# Side-chain changes in a minibinder against a Corynebacterium Abi-like protein

The target is an Abi-like protein from Corynebacterium.

Target sequence: MLVRNAMNGQLQEWNRRENGSPSWLLGAPASPLRNLTQGKRREALRRAQKSASNRSIHHPRYGAQITHDDALANTMFGMWKDILPNHDPDANPEKRENKNRVRMWEEALEAAFPHEVDPDGHTTYWRVAHLHLLRNRVSHMDSLLNVDVPDVIGDAFSLVGSIDPVLEQWLTGTSTVKEIYSIRPQ

Starting binder sequence: MDAFLRQLTDEELEDFIEILRNGPHEAKTRKVRIAYLLFLLFGDDDAAGRRRMIARVRRILAENAAQ

Here is the predicted structure of the unmutated complex.
């Protein structure tokens, strides 16, 4: 999950600086990340623990304690949307949660999208919100009737480009072979 | 994701397997590029997640061959 991984990388570096540990999902992170994610972190840990308890005895990590990556894999997409600066039309900018979301953007999350000029996070917020709708629509055929799929796919390409423009170029069919080699998985 | 993958031809599904295994190359169709986009955005893109996705695609190929 590209967007989650990009945002998590910045949060791990931020929490290392602020709290001495990159494992912000396993222990209480520094504020404001702590307050912004408290319920969603607990849910992710619960789901990760349930998943680990269902491992077969042949699983390489049978009986092992969950890791940060186990918890990360169990985060809901909505958590990642809800920690970005809130640009809903009815959002109250004086609400403490919304001020904390702006602070997280300024201190950590803007750096996850280095190929977009987006100082208040408005562009990224709406692209991620539209991806959240796409994820739900892809799971439910009826939901596709109410979403302009080409526009949401365009937002997805642009969000990928804000993280990695060579990958975006490949996705749109404009990359060269040389550029494609620079984005190969390890 | 499986509903989208079932819209792809067997040639497109094989192309998607190659991209999952070896990284992106010139994809044969836009549908293959969209499949990889959906995987990147919503799937597990570590080595184990890629292997699981390849196994899912191979099961669809096997079902197609059994028709």
């Amino acid at each position: 999950m590209l967007v989650r991984n990009a945002m998590n990388g910045q949060l791990q570096e931020w929490n290392r600086r602020e709290n001495g540990s990159p494992s912000w999902l396993l222990g209480a992170p520094a504020s404001p990340l702590r307050n912004l994610t408290q319920g969603k972190r607990r849910e992710a840990l619960r789901r990760a623990q349930k998943s680990a308890s269902n491992r077969s005895i042949h699983h390489p990590r049978y009986g092992a304690q969950i890791t940060h990556d186990d918890a990360l894999a169990n985060t809901m997409f909505g958590m990642w949307k809800d920690i970005l600066p809130n640009h809903d039309p009815d959002a109250n900018p004086e609400k403490r949660e919304n001020k904390n979301r702006v602070r997280m953007w300024e201190e950590a999350l803007e750096a996850a999208f280095p190929h977009e000029v987006d100082p208040d996070g408005h562009t990224t917020y709406w692209r991620v919100a539209h991806l959240h709708l796409l994820r739900n629509r892809v799971s439910h055929m009826d939901s596709l009737l109410n979403v302009d799929v080409p526009d949401v796919i365009g937002d997805a390409f642009s969000l990928v480009g804000s993280i990695d423009p060579v990958l975006e170029q490949w996705l749109t069919g404009t990359s060269t072979v040389k550029e494609i080699y620079s984005i190969r998985p390890q | 994701m499986d509903a989208f993958l079932r819209q792809l031809t067997d040639e497109e599904l094989e192309d998607f397997i190659e991209i999952l295994r070896n990284g992106p190359h010139e994809a044969k169709t836009r549908k293959v590029r969209i499949a990889y986009l959906l995987f990147l955005l919503f799937g597990d893109d570590d080595a184990a997640g890629r292997r699981r996705m390849i196994a899912r695609v191979r099961r669809i190929l096997a079902e197609n061959a059994a028709q």

All structures and binding outcomes described here are computational predictions, and none comes from an assay.

## G23T/G43A

With G23T/G43A, predicted binding falls sharply relative to the parent, here the starting binder. Both glycines lie in binder loops, where G23 grazes target P185 and G43 forms a backbone hydrogen bond with target M1. The variant cannot be placed reliably on the target. Added side chains may restrict these loops, but neither change can be singled out.

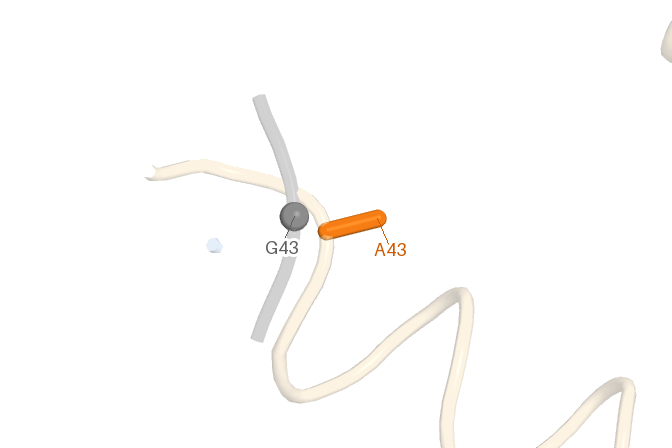
The G43A site, with no target residue near enough to draw; close-ups show old side chains in gray, new ones in orange and target residues in blue. Dashes in these pictures mark polar contacts in a single prediction; a bond that most other predictions lack is treated as absent in the text.

## L41H/F42Q

Carrying L41H/F42Q, the binder is expected to attach much less firmly than the parent. In its third helix, L41 rests against target L131, and F42 against target L134 and R135. No dependable complex emerges once both are replaced, plausibly because polar groups are costly to bury against this largely hydrophobic patch.

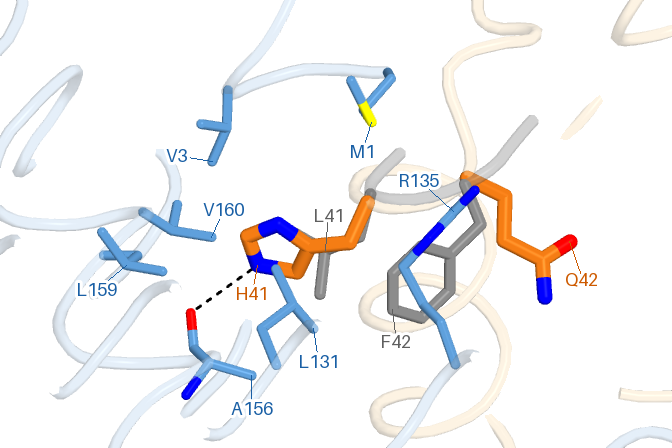
L41H/F42Q beside target M1, V3, L131, R135, A156, L159 and V160.

## L41N

The L41N variant underperforms the parent in predicted binding. Its position on the target is uncertain even though binder F42 is retained. Asparagine offers an amide where leucine presented hydrocarbon to target L131, which suggests that position 41 needs a nonpolar side chain.

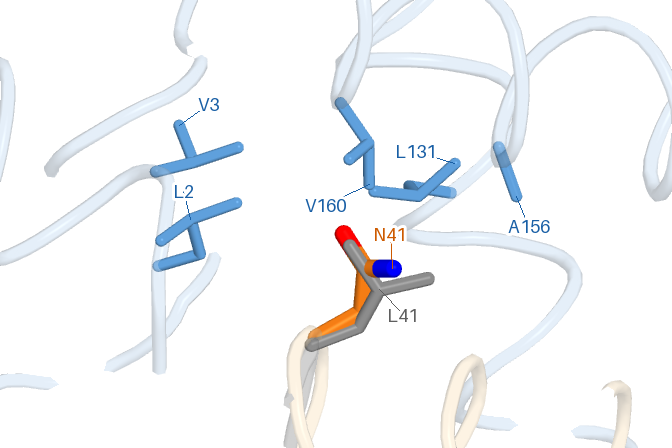
L41N beside target L2, V3, L131, A156 and V160.

## L40I/G43F

When L40I/G43F is introduced, modelled recognition of the target improves, and this design becomes the parent. In the third helix, I40 keeps the leucine's backbone hydrogen bond to target L2 and its contact with target L167. In the following loop, F43 keeps the backbone bond to target M1. These unchanged contacts do not explain the gain or assign it to either change, but glycine is evidently not required at position 43.

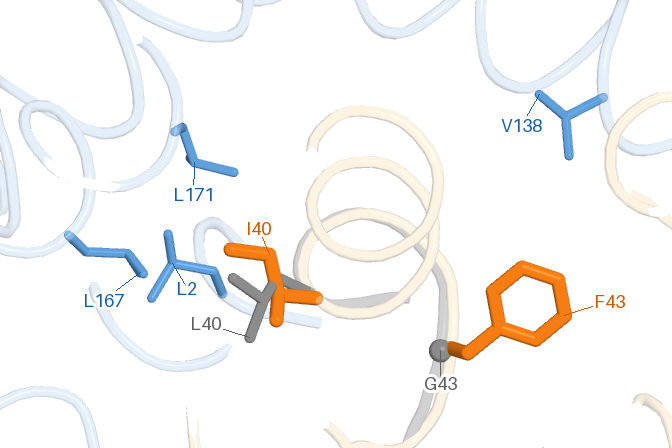
L40I/G43F beside target L2, V138, L167 and L171.

## P24I/F43V

P24I/F43V amounts to a large loss in predicted binding. In the parent, loop residue P24 lies against target W170, while F43 bonds through its backbone to target M1. The variant has no well-defined bound arrangement. Both new residues are β-branched and could alter loop geometry, although this design alone cannot separate their effects.

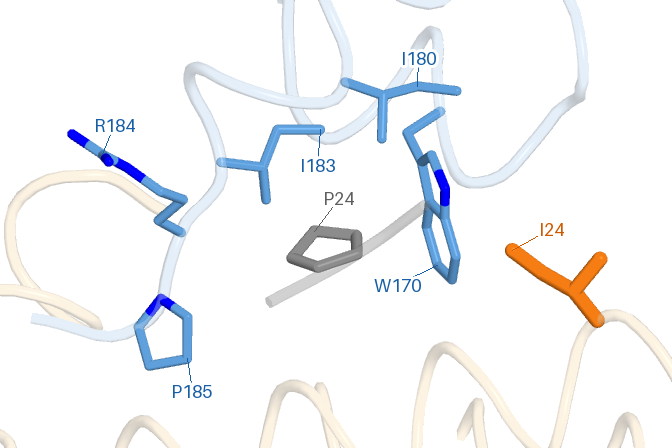
P24I, with the variant overlaid on the parent's pose, beside target W170, I180, I183, R184 and P185.

## P24I

For P24I alone, computed binding drops steeply. The model again fails to settle on a complex, so this change is sufficient for a large loss, and the effect of F43V remains unknown. Isoleucine is hydrophobic, but it lacks the ring that constrains proline's backbone and fits against target W170.

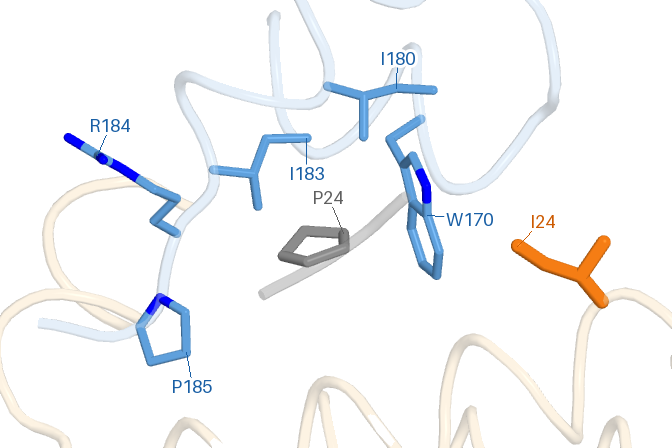
The single P24I variant overlaid on the parent's pose, beside target W170, I180, I183, R184 and P185.

## D44E

With D44E, the binder is predicted to hold the target more firmly, and the change is carried forward. Both aspartate and glutamate at this loop position form a salt bridge with target R4. The extra methylene may let the carboxylate meet the arginine with less strain, although the pairing itself is unchanged.

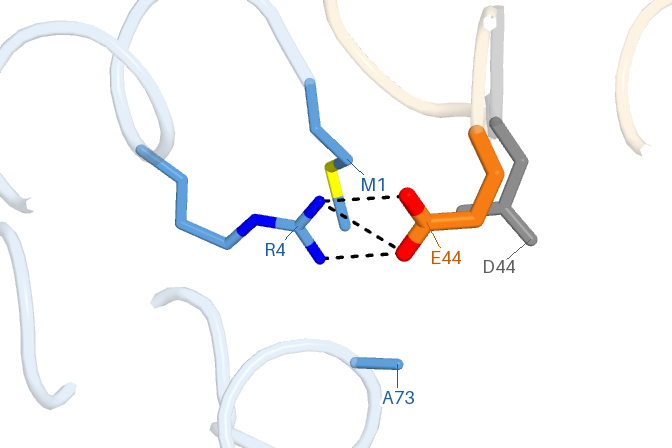
D44E beside target M1, R4 and A73.

## K28P/M53F

The K28P/M53F variant surpasses the parent in modelled binding and replaces it. Binder K28 has no persistent target contact, whereas P28 lies against target W170. Nearby in the same loop, A27 loses its contact with W170 and E26 gains one with target V177. Position 53, in the fourth helix, makes no lasting contact as either residue. Proline may shape the loop favorably, but phenylalanine could contribute through the binder's own fold, and neither change is tested alone.

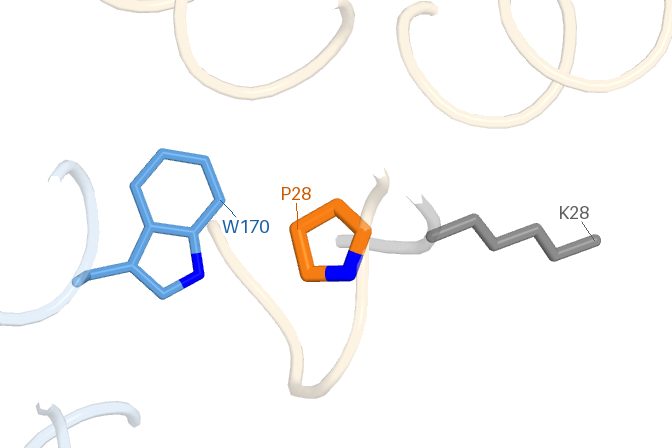
K28P beside target W170.

## P24L

Once P24L is made, predicted recognition deteriorates severely. Binder P24 contacts both W170 and I183 of the target in this parent, and the leucine variant has no reliable placement. Leucine is not β-branched, so the loss shared with isoleucine more likely reflects the missing proline ring than branching near the backbone.

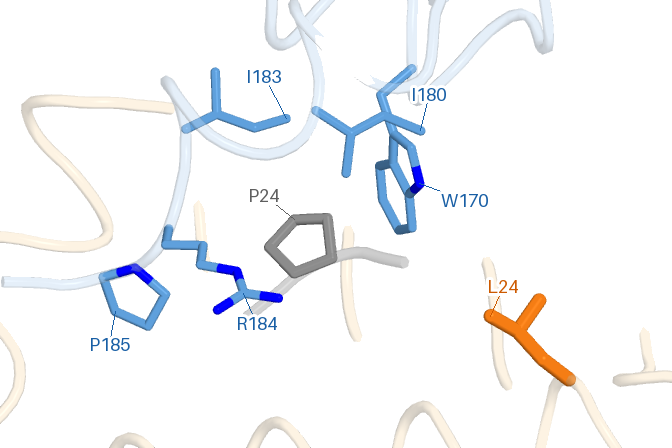
P24L overlaid on the parent's pose, beside target W170, I180, I183, R184 and P185.

## H25I/E26P

H25I/E26P represents a loss for computed binding. In the binder loop, I25 preserves the histidine's backbone hydrogen bond to target W170. E26, however, hydrogen-bonds to the backbone of target V177 and lies against V177 and I180, whereas P26 only brushes target I180 and Y181. Binder R33 also loses contact with W170. The missing glutamate interactions are a plausible cause, though H25I may contribute.

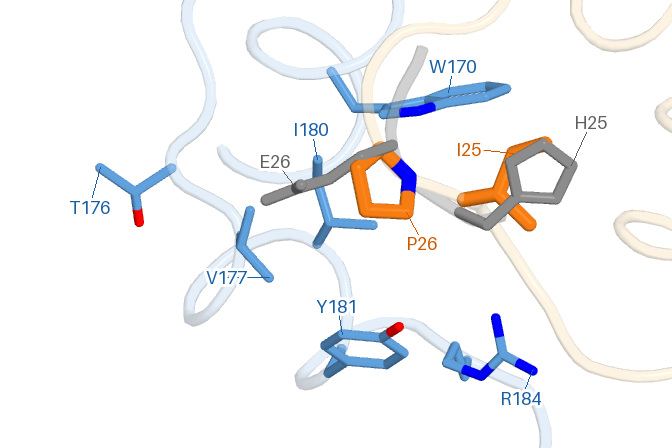
H25I/E26P beside target W170, T176, V177, I180, Y181 and R184.

## E26P

With E26P by itself, predicted binding goes down. P26 keeps no stable contact with the target, giving up both the hydrogen bond to V177 and the packing against V177 and I180. Proline probably lacks the reach and polar group that glutamate supplies here, whatever its merits elsewhere in the loop.

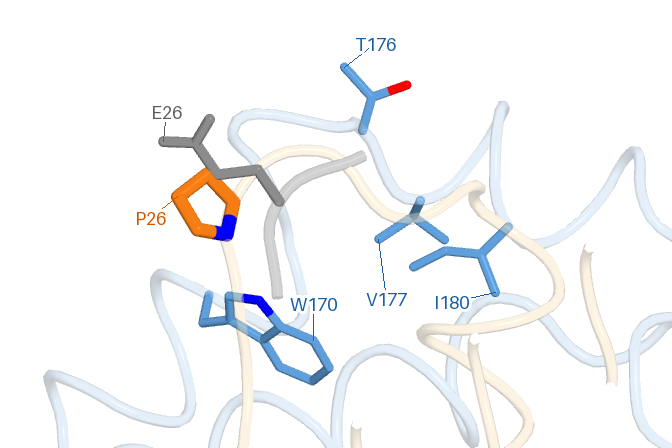
E26P beside target W170, T176, V177 and I180.

## P24L/H25I

A binder bearing P24L/H25I is expected to attach far more weakly than the parent. No trustworthy complex remains in which to trace the contacts of position 24 with target W170 and I183, or the backbone bond from position 25 to W170. P24L already causes a large loss alone, and H25I does not rescue it.

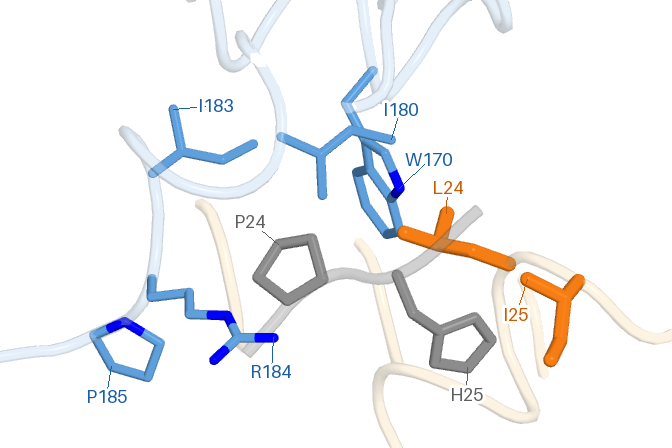
P24L/H25I overlaid on the parent's pose, beside target W170, I180, I183, R184 and P185.

## P24G/E44V

The P24G/E44V variant falls far short of the parent in predicted binding. G24 merely skims target W170, K178 and I183, while V44 forfeits the salt bridge to target R4 and only grazes target M1. Binder H25 and R33 lose their interactions with W170, and E26 loses its packing against V177. New contacts from binder Y36 and R50 to target I183 do not compensate. A more flexible loop and a missing charge could both contribute.

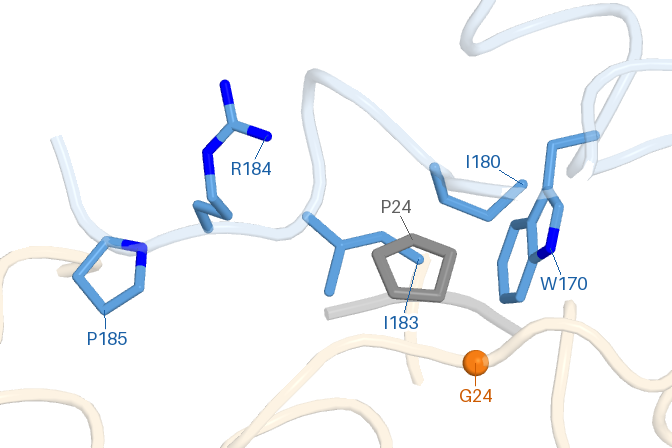
P24G beside target W170, I180, I183, R184 and P185.

## H25R

If H25R is made, modelled recognition stays about the same, and the parent is retained. Arginine keeps the hydrogen bond to target W170. Because that bond comes from the binder's backbone, the side chain at this loop position appears to matter relatively little.

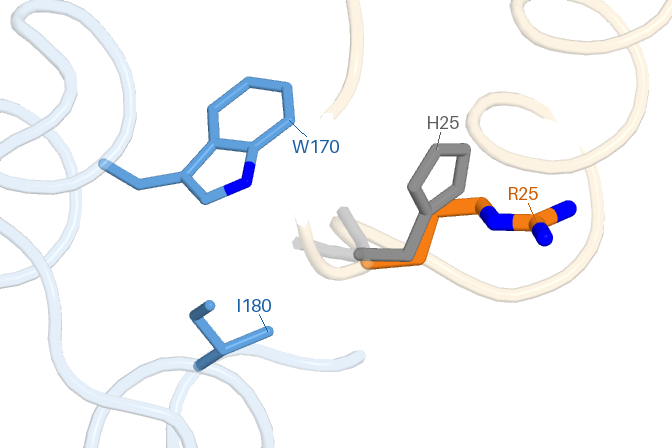
H25R beside target W170 and I180.

## N22D/F42I

On balance, N22D/F42I is a setback for predicted binding. In the second helix, position 22 trades marginal contacts with target R184 and P185 for an equally marginal one with Y181. I42 still meets target R135 and V138, but no longer reaches L131 and L134 as the phenylalanine does.

Binder L41 gains contacts with target L2, A156 and V160, while P24 loses target I183, L37 loses target I153, and I40 loses a backbone bond to target M1. The smaller residue at position 42 may fill its site less well, although the added charge at position 22 cannot be excluded as a cause.

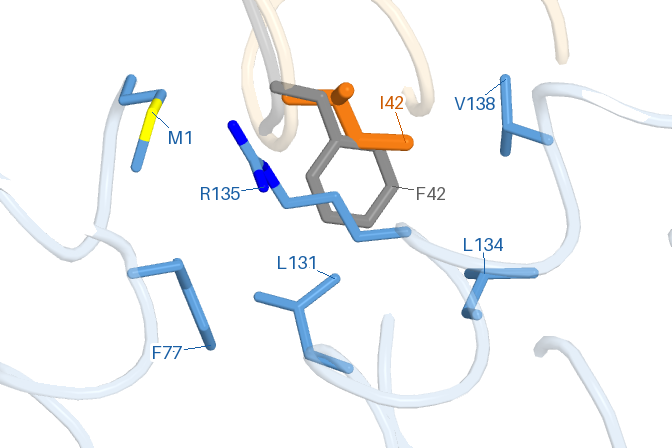
F42I beside target M1, F77, L131, L134, R135 and V138.

## T29S

For T29S, computed binding declines. Neither threonine nor serine at this loop position contacts the target consistently, so the interface offers no direct explanation. Threonine's methyl group may help organize the binder loop that presents P24, E26 and P28.

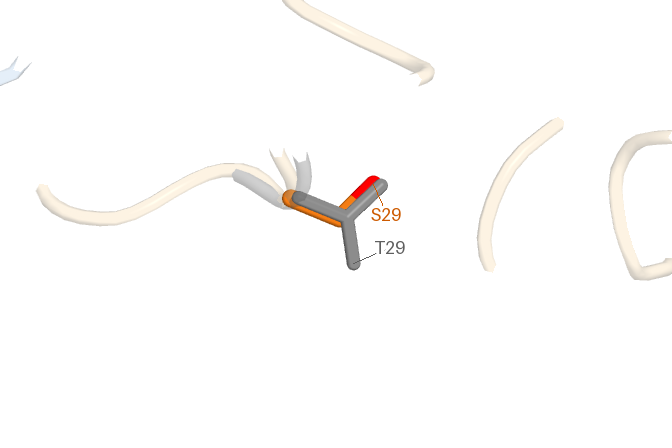
The T29S site, with no target residue near enough to draw.

## Q7N/F39W

Carrying Q7N/F39W, the binder is predicted to hold the target less firmly than the parent. In the first helix, Q7 has no regular target contact and N7 just reaches target L145. In the third, W39 touches target M1 as lightly as F39 does. Binder Y36 gains contact with target L167, while R33 loses target L171. The bulkier tryptophan might shift this helix, but the two changes are not separated.

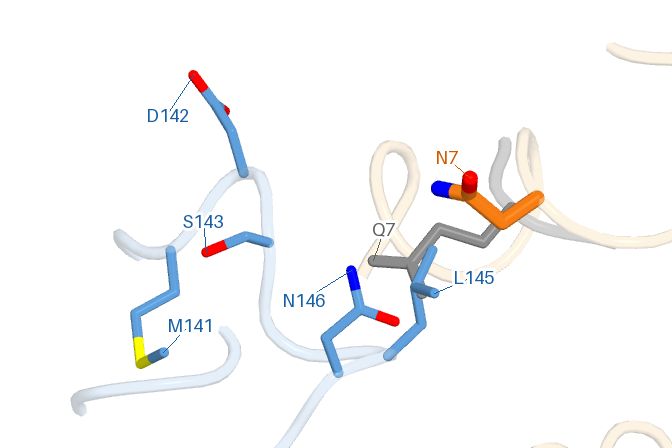
Q7N beside target M141, D142, S143, L145 and N146.

## The resulting binder and the target's preferences

The best design carries K28P/L40I/G43F/D44E/M53F. Its predicted binding is far better than that of the starting binder, and its interface is modelled with confidence.

Final binder sequence: MDAFLRQLTDEELEDFIEILRNGPHEAPTRKVRIAYLLFILFFEDDAAGRRRFIARVRRILAENAAQ

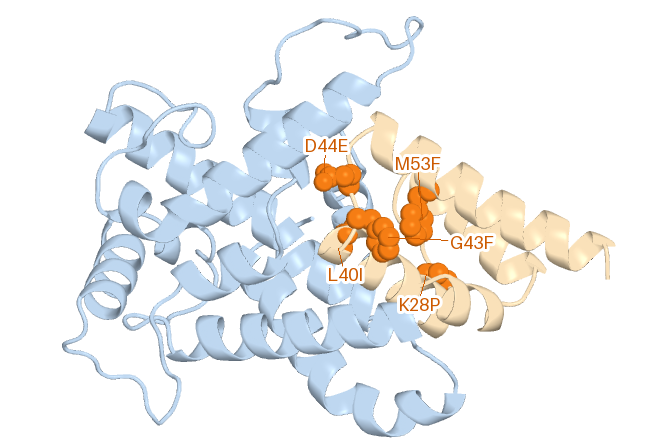
The final complex, with the target in pale blue, the binder in pale orange and side chains that differ from the start as orange spheres.

The predictions favor a binder that surrounds target W170, here with I19, P24, P28, R33, Y36 and the backbone of position 25. They prefer proline at position 24 and a glutamate at position 26 that reaches target V177 and I180. Position 25 accepts histidine or arginine, while threonine is preferred to serine at position 29 despite making no steady contact.

Along the third helix, the models favor nonpolar side chains. Binder L37 meets target I153, A156, F157 and L171, I40 meets L167, L41 meets L131, and the large ring of F42 spans L131, L134, R135 and V138. Binder M1 also contacts V138. The backbones of binder positions 40 and 43 engage the target's N-terminus, and glutamate is preferred to aspartate at position 44, opposite target R4. I40, F43, P28 and F53 are supported only as the pairs in which they enter.

The predictions argue against replacing P24, placing proline at position 26, or making position 41 polar. On the weaker evidence of paired changes, they also discourage a smaller or polar residue at position 42 and removal of the negative charge at position 44.